Designing a minibinder for a Caballeronia HutD family protein

Binding this site means displacing water from strands and loops where greasy side chains lie among charges and exposed backbone. Each polar group that gets buried needs a new partner. The target is a HutD family protein from an unclassified Caballeronia, and the binder has 63 residues. All structures and binding effects described here are computed, not measured.

Target sequence: MNLALIRGDALVASPWKNGGGITREVAAQAQAWRASVADIDRPGPFSRFDGIDRVLVLLDGAGLVLGEQVVGQALELARFAGETPIDAQLTDGPVRVFNLMTQRDAARASVDIWHAPGTRVVRGDTVLLHCARGTLDVRVGETHISLTKMDTLRIEDARAIEVGMQGDGALLCASLETQVRS

Starting binder: MSVEEIIKEFRSYLFMLHSKSDQADPEYERYYIAFEKAIKEGDVEEMRRLREEIKRKYEEANS

Backbone model:
């Protein structure tokens, strides 16, 4: 099991050509999955991706409308296929969202929200623990890590790893399983 | 290269290029539309051409 701390202030911003927002890649595994955070400043059509499943989590802002789905509560999740044509609308002003995109034939993901404090066991070829709210002290084995909003802890080869969390806030937990490509 | 492999590689390269923008970029939307048209028409030569073109764009962006 390997740990990597990905600091939010080290994430590289990629402004969109249309000027409507910015994407910051958090982590990726080539040809399997990509996790990112986007600042969406204006409504507009989402990029379409055949063979991709998406999970979107509202991190900040009043919310957005994705076709018939409304994401209006903090840390609320939406799941949809990358093929779905979506002209996203904003409920009231800019939002920040966490995106997890998986290649449907190469990876599976589970995503949930974990509110401090507590202990849980995590499993996956990769586990991402993204600090979505507050400031948290996270323990993995003998390692103690302080996370603030936008920081991510990446755990490789998590074979039932115990994680302890103290503080006031929430983690977005993504567990990723990848398959051998044929 | 089989047709299945061409489709998979084109989609992978386009994803890696276009997923840096959550909202549609007109250039990459043109690739998406052109490739879907080639699939519908069974135009394997156009599918191959488009896959080679998107691969070059990916390599240029990551070199």
């Amino acid at each position: 099991m390997n740990l990597a701390l990905i600091r939010g202030d080290a994430l590289v911003a990629s402004p969109w050509k249309n000027g409507g927002g910015i994407t910051r890649e958090v982590a990726a595994q080539a040809q399997a999955w990509r996790a990112s955070v986007a600042d969406i400043d204006r409504p507009g059509p989402f990029s379409r991706f055949d063979g991709i499943d998406r999970v979107l989590v509202l991190l900040d802002g009043a919310g957005l409308v994705l076709g018939e789905q409304v994401v209006g509560q903090a840390l609320e999740l939406a799941r949809f296929a990358g093929e779905t044509p979506i002209d996203a609308q904003l409920t009231d002003g800019p939002v920040r969202v966490f995106n997890l995109m998986t290649q449907r034939d190469a990876a599976r993901a589970s995503v949930d929200i974990w509110h401090a404090p507590g202990t849980r066991v995590v499993r996956g070829d990769t586990v991402l623990l993204h600090c979505a709210r507050g400031t948290l002290d996270v323990r993995v084995g003998e390692t103690h890590i302080s996370l603030t909003k936008m920081d991510t802890l990446r755990i490789e080869d998590a074979r039932a790893i115990e994680v302890g969390m103290q503080g006031d806030g929430a983690l977005l937990c993504a567990s990723l399983e990848t398959q051998v490509r044929s | 290269m089989s047709v299945e492999e061409i489709i998979k590689e084109f989609r992978s390269y386009l994803f890696m290029l276009h997923s840096k923008s959550d909202q549609a970029d007109p250039e990459y939307e043109r690739y998406y539309i052109a490739f879907e048209k080639a699939i519908k028409e069974g135009d394997v030569e156009e599918m191959r051409r488009l896959r080679e073109e998107i691969k070059r764009k990916y390599e240029e962006a990551n070199s």

Each candidate adds mutations to the template, the best design so far.

1. S12R/Y32R/E36N is predicted to boost binding greatly. On binder helix 2, Arg32 trades tyrosine's hydrogen bond to target Asp50 for a salt bridge, despite lying near target Arg48. Asn36 hydrogen-bonds to Asp50, where glutamate placed a like charge. On helix 1, Arg12 packs against target Gln31, which serine only grazed. Better charge matching around Asp50 plausibly helps, although binder Arg11 and Glu29 lose salt bridges. This becomes the template.

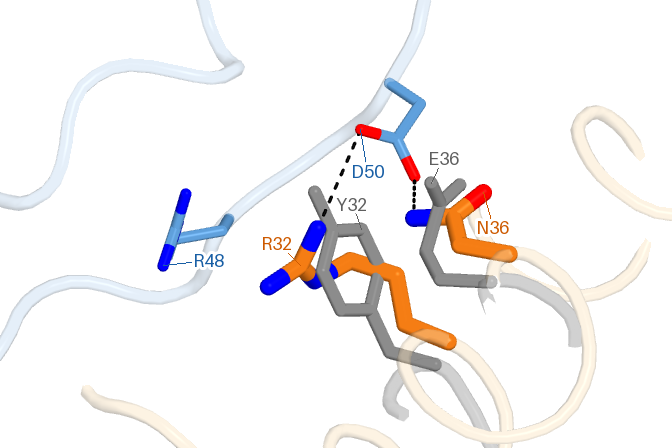
Y32R/E36N beside target Arg48 and Asp50, with old side chains gray, new ones orange and target residues blue. Each close-up shows one of several predicted models, with close polar atoms joined by dashes; the discussion ignores those that don't recur across predictions.

2. For E29W/R32Q, the computed verdict is strongly unfavorable. Both positions lie on helix 2. Binder Glu29 hardly reached target Arg48, but neutral glutamine cannot keep Arg32's salt bridge to target Asp50. That loss may matter, though no reliable binding pose emerges to check it against.

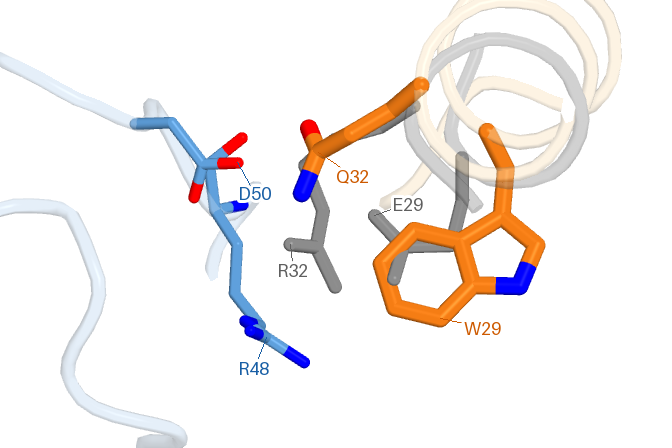
R32Q/E29W near target Arg48 and Asp50.

3. The F15R/S19G/E29G variant is predicted to fall far short of the template, and its placement is uncertain. On helix 1, binder Phe15 rested against target Arg34, Phe49, Ile52 and Met101, while Ser19 hydrogen-bonded to Arg34. Arginine likely suits that largely greasy patch poorly, and glycines at 19 and 29 could loosen both helices.

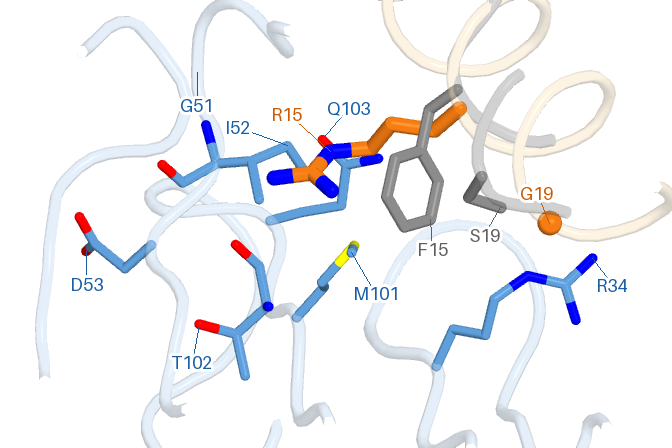
F15R/S19G, laid onto the earlier design's pose, near target Arg34, Ile52 and Met101.

4. It seems that F15M/R32F is very unfavorable to modelled binding. Methionine keeps binder position 15 hydrophobic but lacks the flat ring, and phenylalanine at 32 offers target Asp50 no polar partner. Without a dependable pose, either explanation remains a guess.

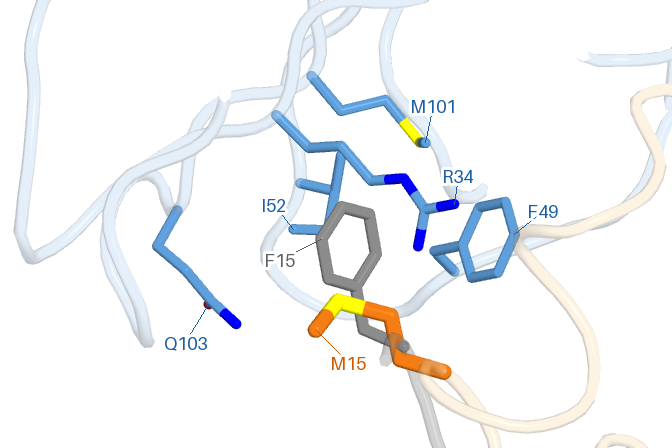
F15M near target Arg34, Phe49, Ile52 and Met101.

5. K8Y/R12Y/H18Y, all on helix 1, appears to compromise predicted binding severely. Binder Tyr8 replaces a lysine near target Arg181 and hydrogen-bonds to the target's Gln31 backbone, while Tyr12 preserves packing on Gln31. Tyr18, however, loses histidine's hydrogen bond to target Ser47 and only brushes Phe49. The binder's loop also loses backbone bonds to Ser47, suggesting that the bulkier rings shift its seating.

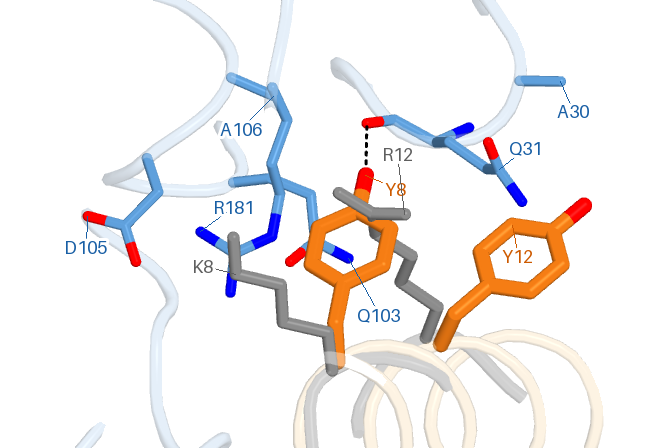
K8Y/R12Y near target Gln31, Asp105 and Arg181.

6. With S19F/S21G/R32S, the predicted verdict is heavily unfavorable, and the binder finds no convincing pose. Phenylalanine may crowd the spot where binder Ser19 met target Arg34 and Phe49. Glycine adds flexibility to the loop where Ser21 lay against target Trp16, and serine at 32 forfeits the salt bridge.

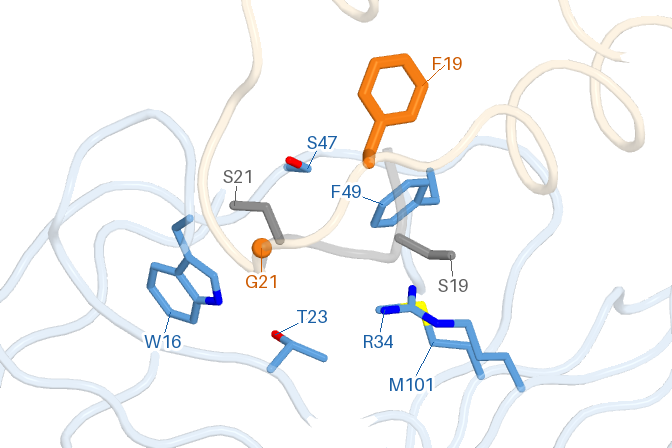
S19F/S21G near target Trp16, Arg34, Ser47 and Phe49.

7. The F15I/D22F/R32Q variant greatly underperforms the template in the prediction. The binder's loop residue Asp22 lay against target Trp16 and hydrogen-bonded to Ser47 and Asn99, a polar niche that probably cannot accommodate phenylalanine. The ring at 15 and the charge at 32 also go, and no trustworthy pose remains to separate the causes.

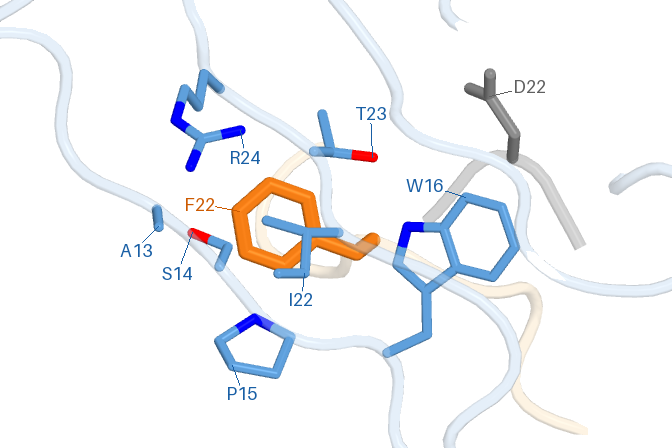
D22F, laid onto the earlier design's pose, near target Trp16, Ile22 and Thr23.

8. M16A/S21Q seems favorable to computed binding. In the binder's loop, Gln21 keeps serine's packing on target Trp16 and its backbone bond to Ser47, and the longer side chain now hydrogen-bonds to the target's Lys17 backbone. That extra reach may explain the gain, since trimming Met16 on helix 1 removes only a glancing contact with target Arg34. Both mutations enter the template.

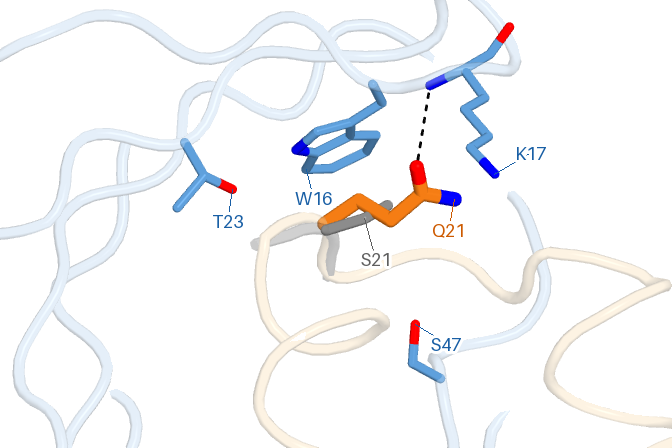
S21Q near target Trp16, Lys17 and Ser47.

9. A16M/H18Q/D25Q is expected to compromise binding. On helix 1, Gln18 exchanges histidine's contacts with target Ser47 for a hydrogen bond to the Arg48 backbone, still packing on Phe49. Restored Met16 makes no lasting contact. In the loop, Gln25 removes a negative charge near target Lys17, though aspartate only skimmed it here. These contacts offer no clear explanation.

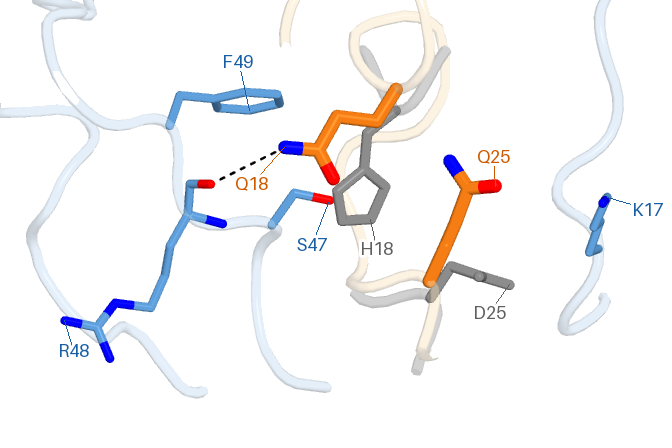
H18Q/D25Q near target Lys17, Ser47, Arg48 and Phe49.

10. For R12K/Q23R/Y28D, the modelled verdict is sharply unfavorable. Binder Lys12 still packs on target Gln31, and Asp28 on helix 2 turns a hydrogen bond with target Lys17 into a salt bridge. In the loop, Arg23 gains bonds to the target's Pro43 and Pro45 backbone but loses glutamine's bond to Asn18. Meanwhile, binder His18 leaves target Ser47 and Ser19 leaves Phe49, so the local gains may cost helix 1 its fit.

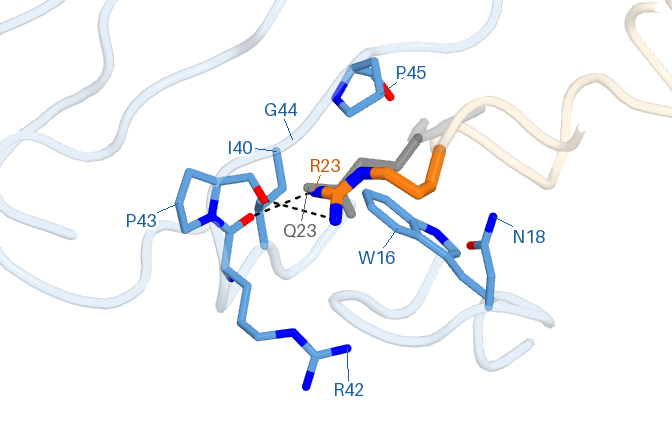
Q23R near target Trp16, Asn18, Arg42, Pro43 and Pro45.

11. The S19D/D22S variant is predicted to trail the template by a wide margin. Binder Asp19 forms a salt bridge with target Arg34 but gives up serine's packing on Phe49. In the loop, Ser22 lacks aspartate's salt bridge to target Arg54 and hydrogen bond to Asn99. A charge beside the greasy patch may be costly, as may the shorter loop residue.

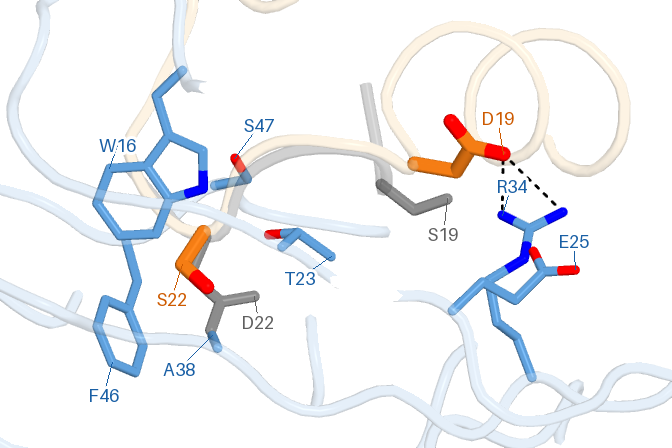
D22S/S19D near target Trp16, Thr23, Arg34 and Ser47.

12. It seems that S2T/H18Q/S19V favors binding in the model. On helix 1, Val19 extends serine's packing on target Phe49 to Arg34 and Met101, and Gln18 again switches from target Ser47 to the Arg48 backbone. Thr2, near the binder's amino terminus, makes no stable contact. Because H18Q also appeared in the weaker candidate 9, valine's compact hydrophobic fit is the likelier contributor. Binder Asp22 loses its bonds to target Arg54 and Asn99, so those seem dispensable. All three mutations carry forward.

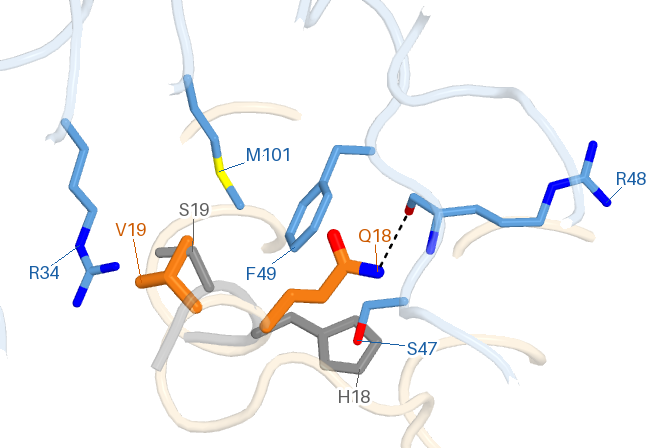
S19V/H18Q near target Arg34, Arg48, Phe49 and Met101.

13. F15Y/Q21R/Q23L appears to weaken computed binding substantially. Binder Tyr15 loses the packing on target Arg34. In the loop, Arg21 drops glutamine's bonds to the target's Lys17 and Asn18 backbone. Leu23 packs more broadly, but its side chain cannot hydrogen-bond to target Asn18 or the Arg42 backbone. Extra greasy contact apparently does not repay these losses.

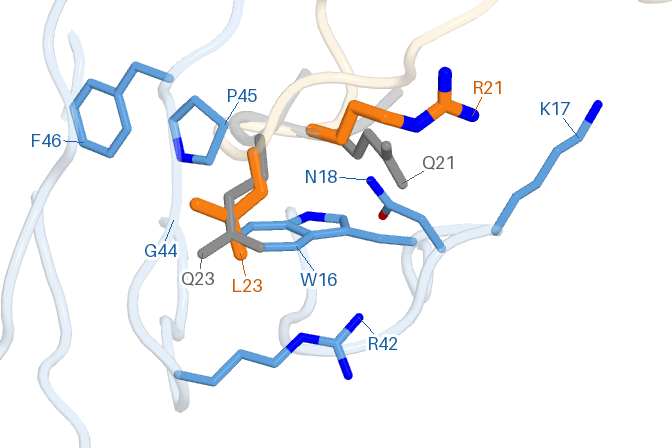
Q23L/Q21R near target Trp16, Lys17, Asn18 and Arg42.

14. On Q18N/V19L/E29L, the predicted verdict is very unfavorable, with no credible pose. At binder position 18, the shorter asparagine may not reach the target's Arg48 backbone, while leucine may overfill Val19's space against target Arg34, Phe49 and Met101. Glu29 had little contact to lose.

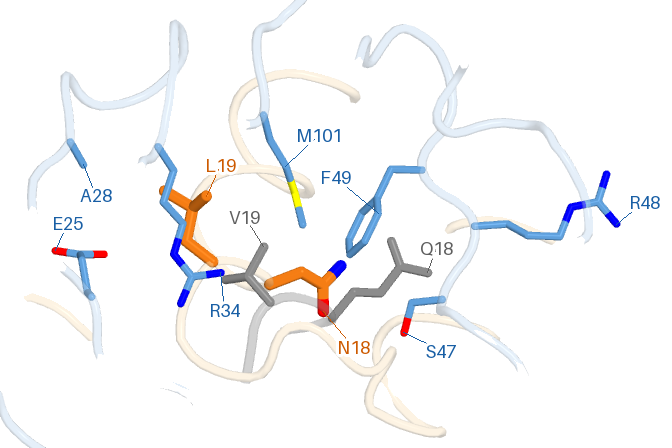
V19L/Q18N near target Arg34, Arg48, Phe49 and Met101.

15. The Q18D/D25L/R32S variant performs far below the template in the prediction and cannot be placed reliably. Aspartate at binder position 18 lacks glutamine's hydrogen-bond donor and puts a charge beside target Phe49. Leu25 and Ser32 rule out the template's salt bridges to target Lys17 and Asp50. Any of these could contribute.

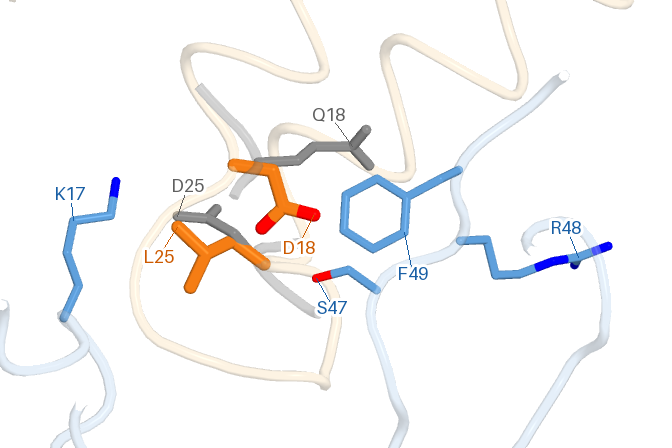
Q18D/D25L, laid onto the earlier design's pose, near target Lys17, Arg48 and Phe49.

Candidate 12 is the best design overall, carrying S2T/S12R/M16A/H18Q/S19V/S21Q/Y32R/E36N. Its interface is modelled with confidence, and it is predicted to bind far better than the starting binder.

Final binder: MTVEEIIKEFRRYLFALQVKQDQADPEYERYRIAFNKAIKEGDVEEMRRLREEIKRKYEEANS

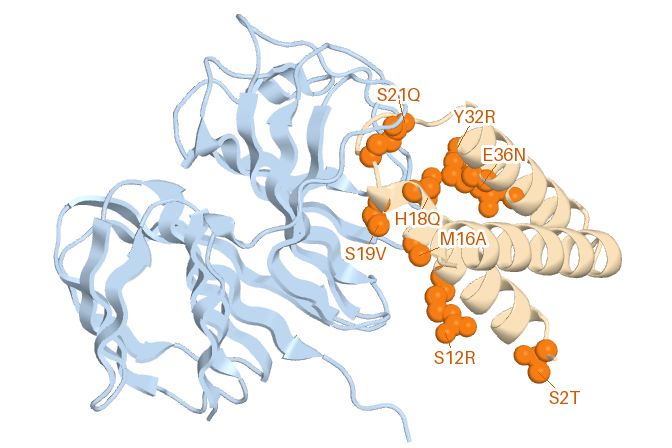
The final complex, with the target pale blue, the binder pale orange and side chains that differ from the start as orange spheres.

The predictions favor a binder that covers three areas, although mutations always came in groups, so individual preferences are inferences. On helix 1, Phe15 and a compact Val19 cover the patch of target Arg34, Phe49, Ile52 and Met101, with Gln18 bonding at its edge. In the binder's loop, Gln21, Asp22 and Gln23 lie against target Trp16 and hydrogen-bond through their backbone to Ser47. The glutamine side chains reach neighboring target loops, and Asp25 pairs with target Lys17. On helix 2, positive Arg32 and neutral, polar Asn36 satisfy target Asp50.

The same predictions argue against replacing Phe15, putting bulk or charge at binder position 19, making the loop's polar residues hydrophobic, removing the charge at 32 or placing an acid beside target Asp50. A new salt bridge deserves caution when it comes at the expense of packing on target Phe49.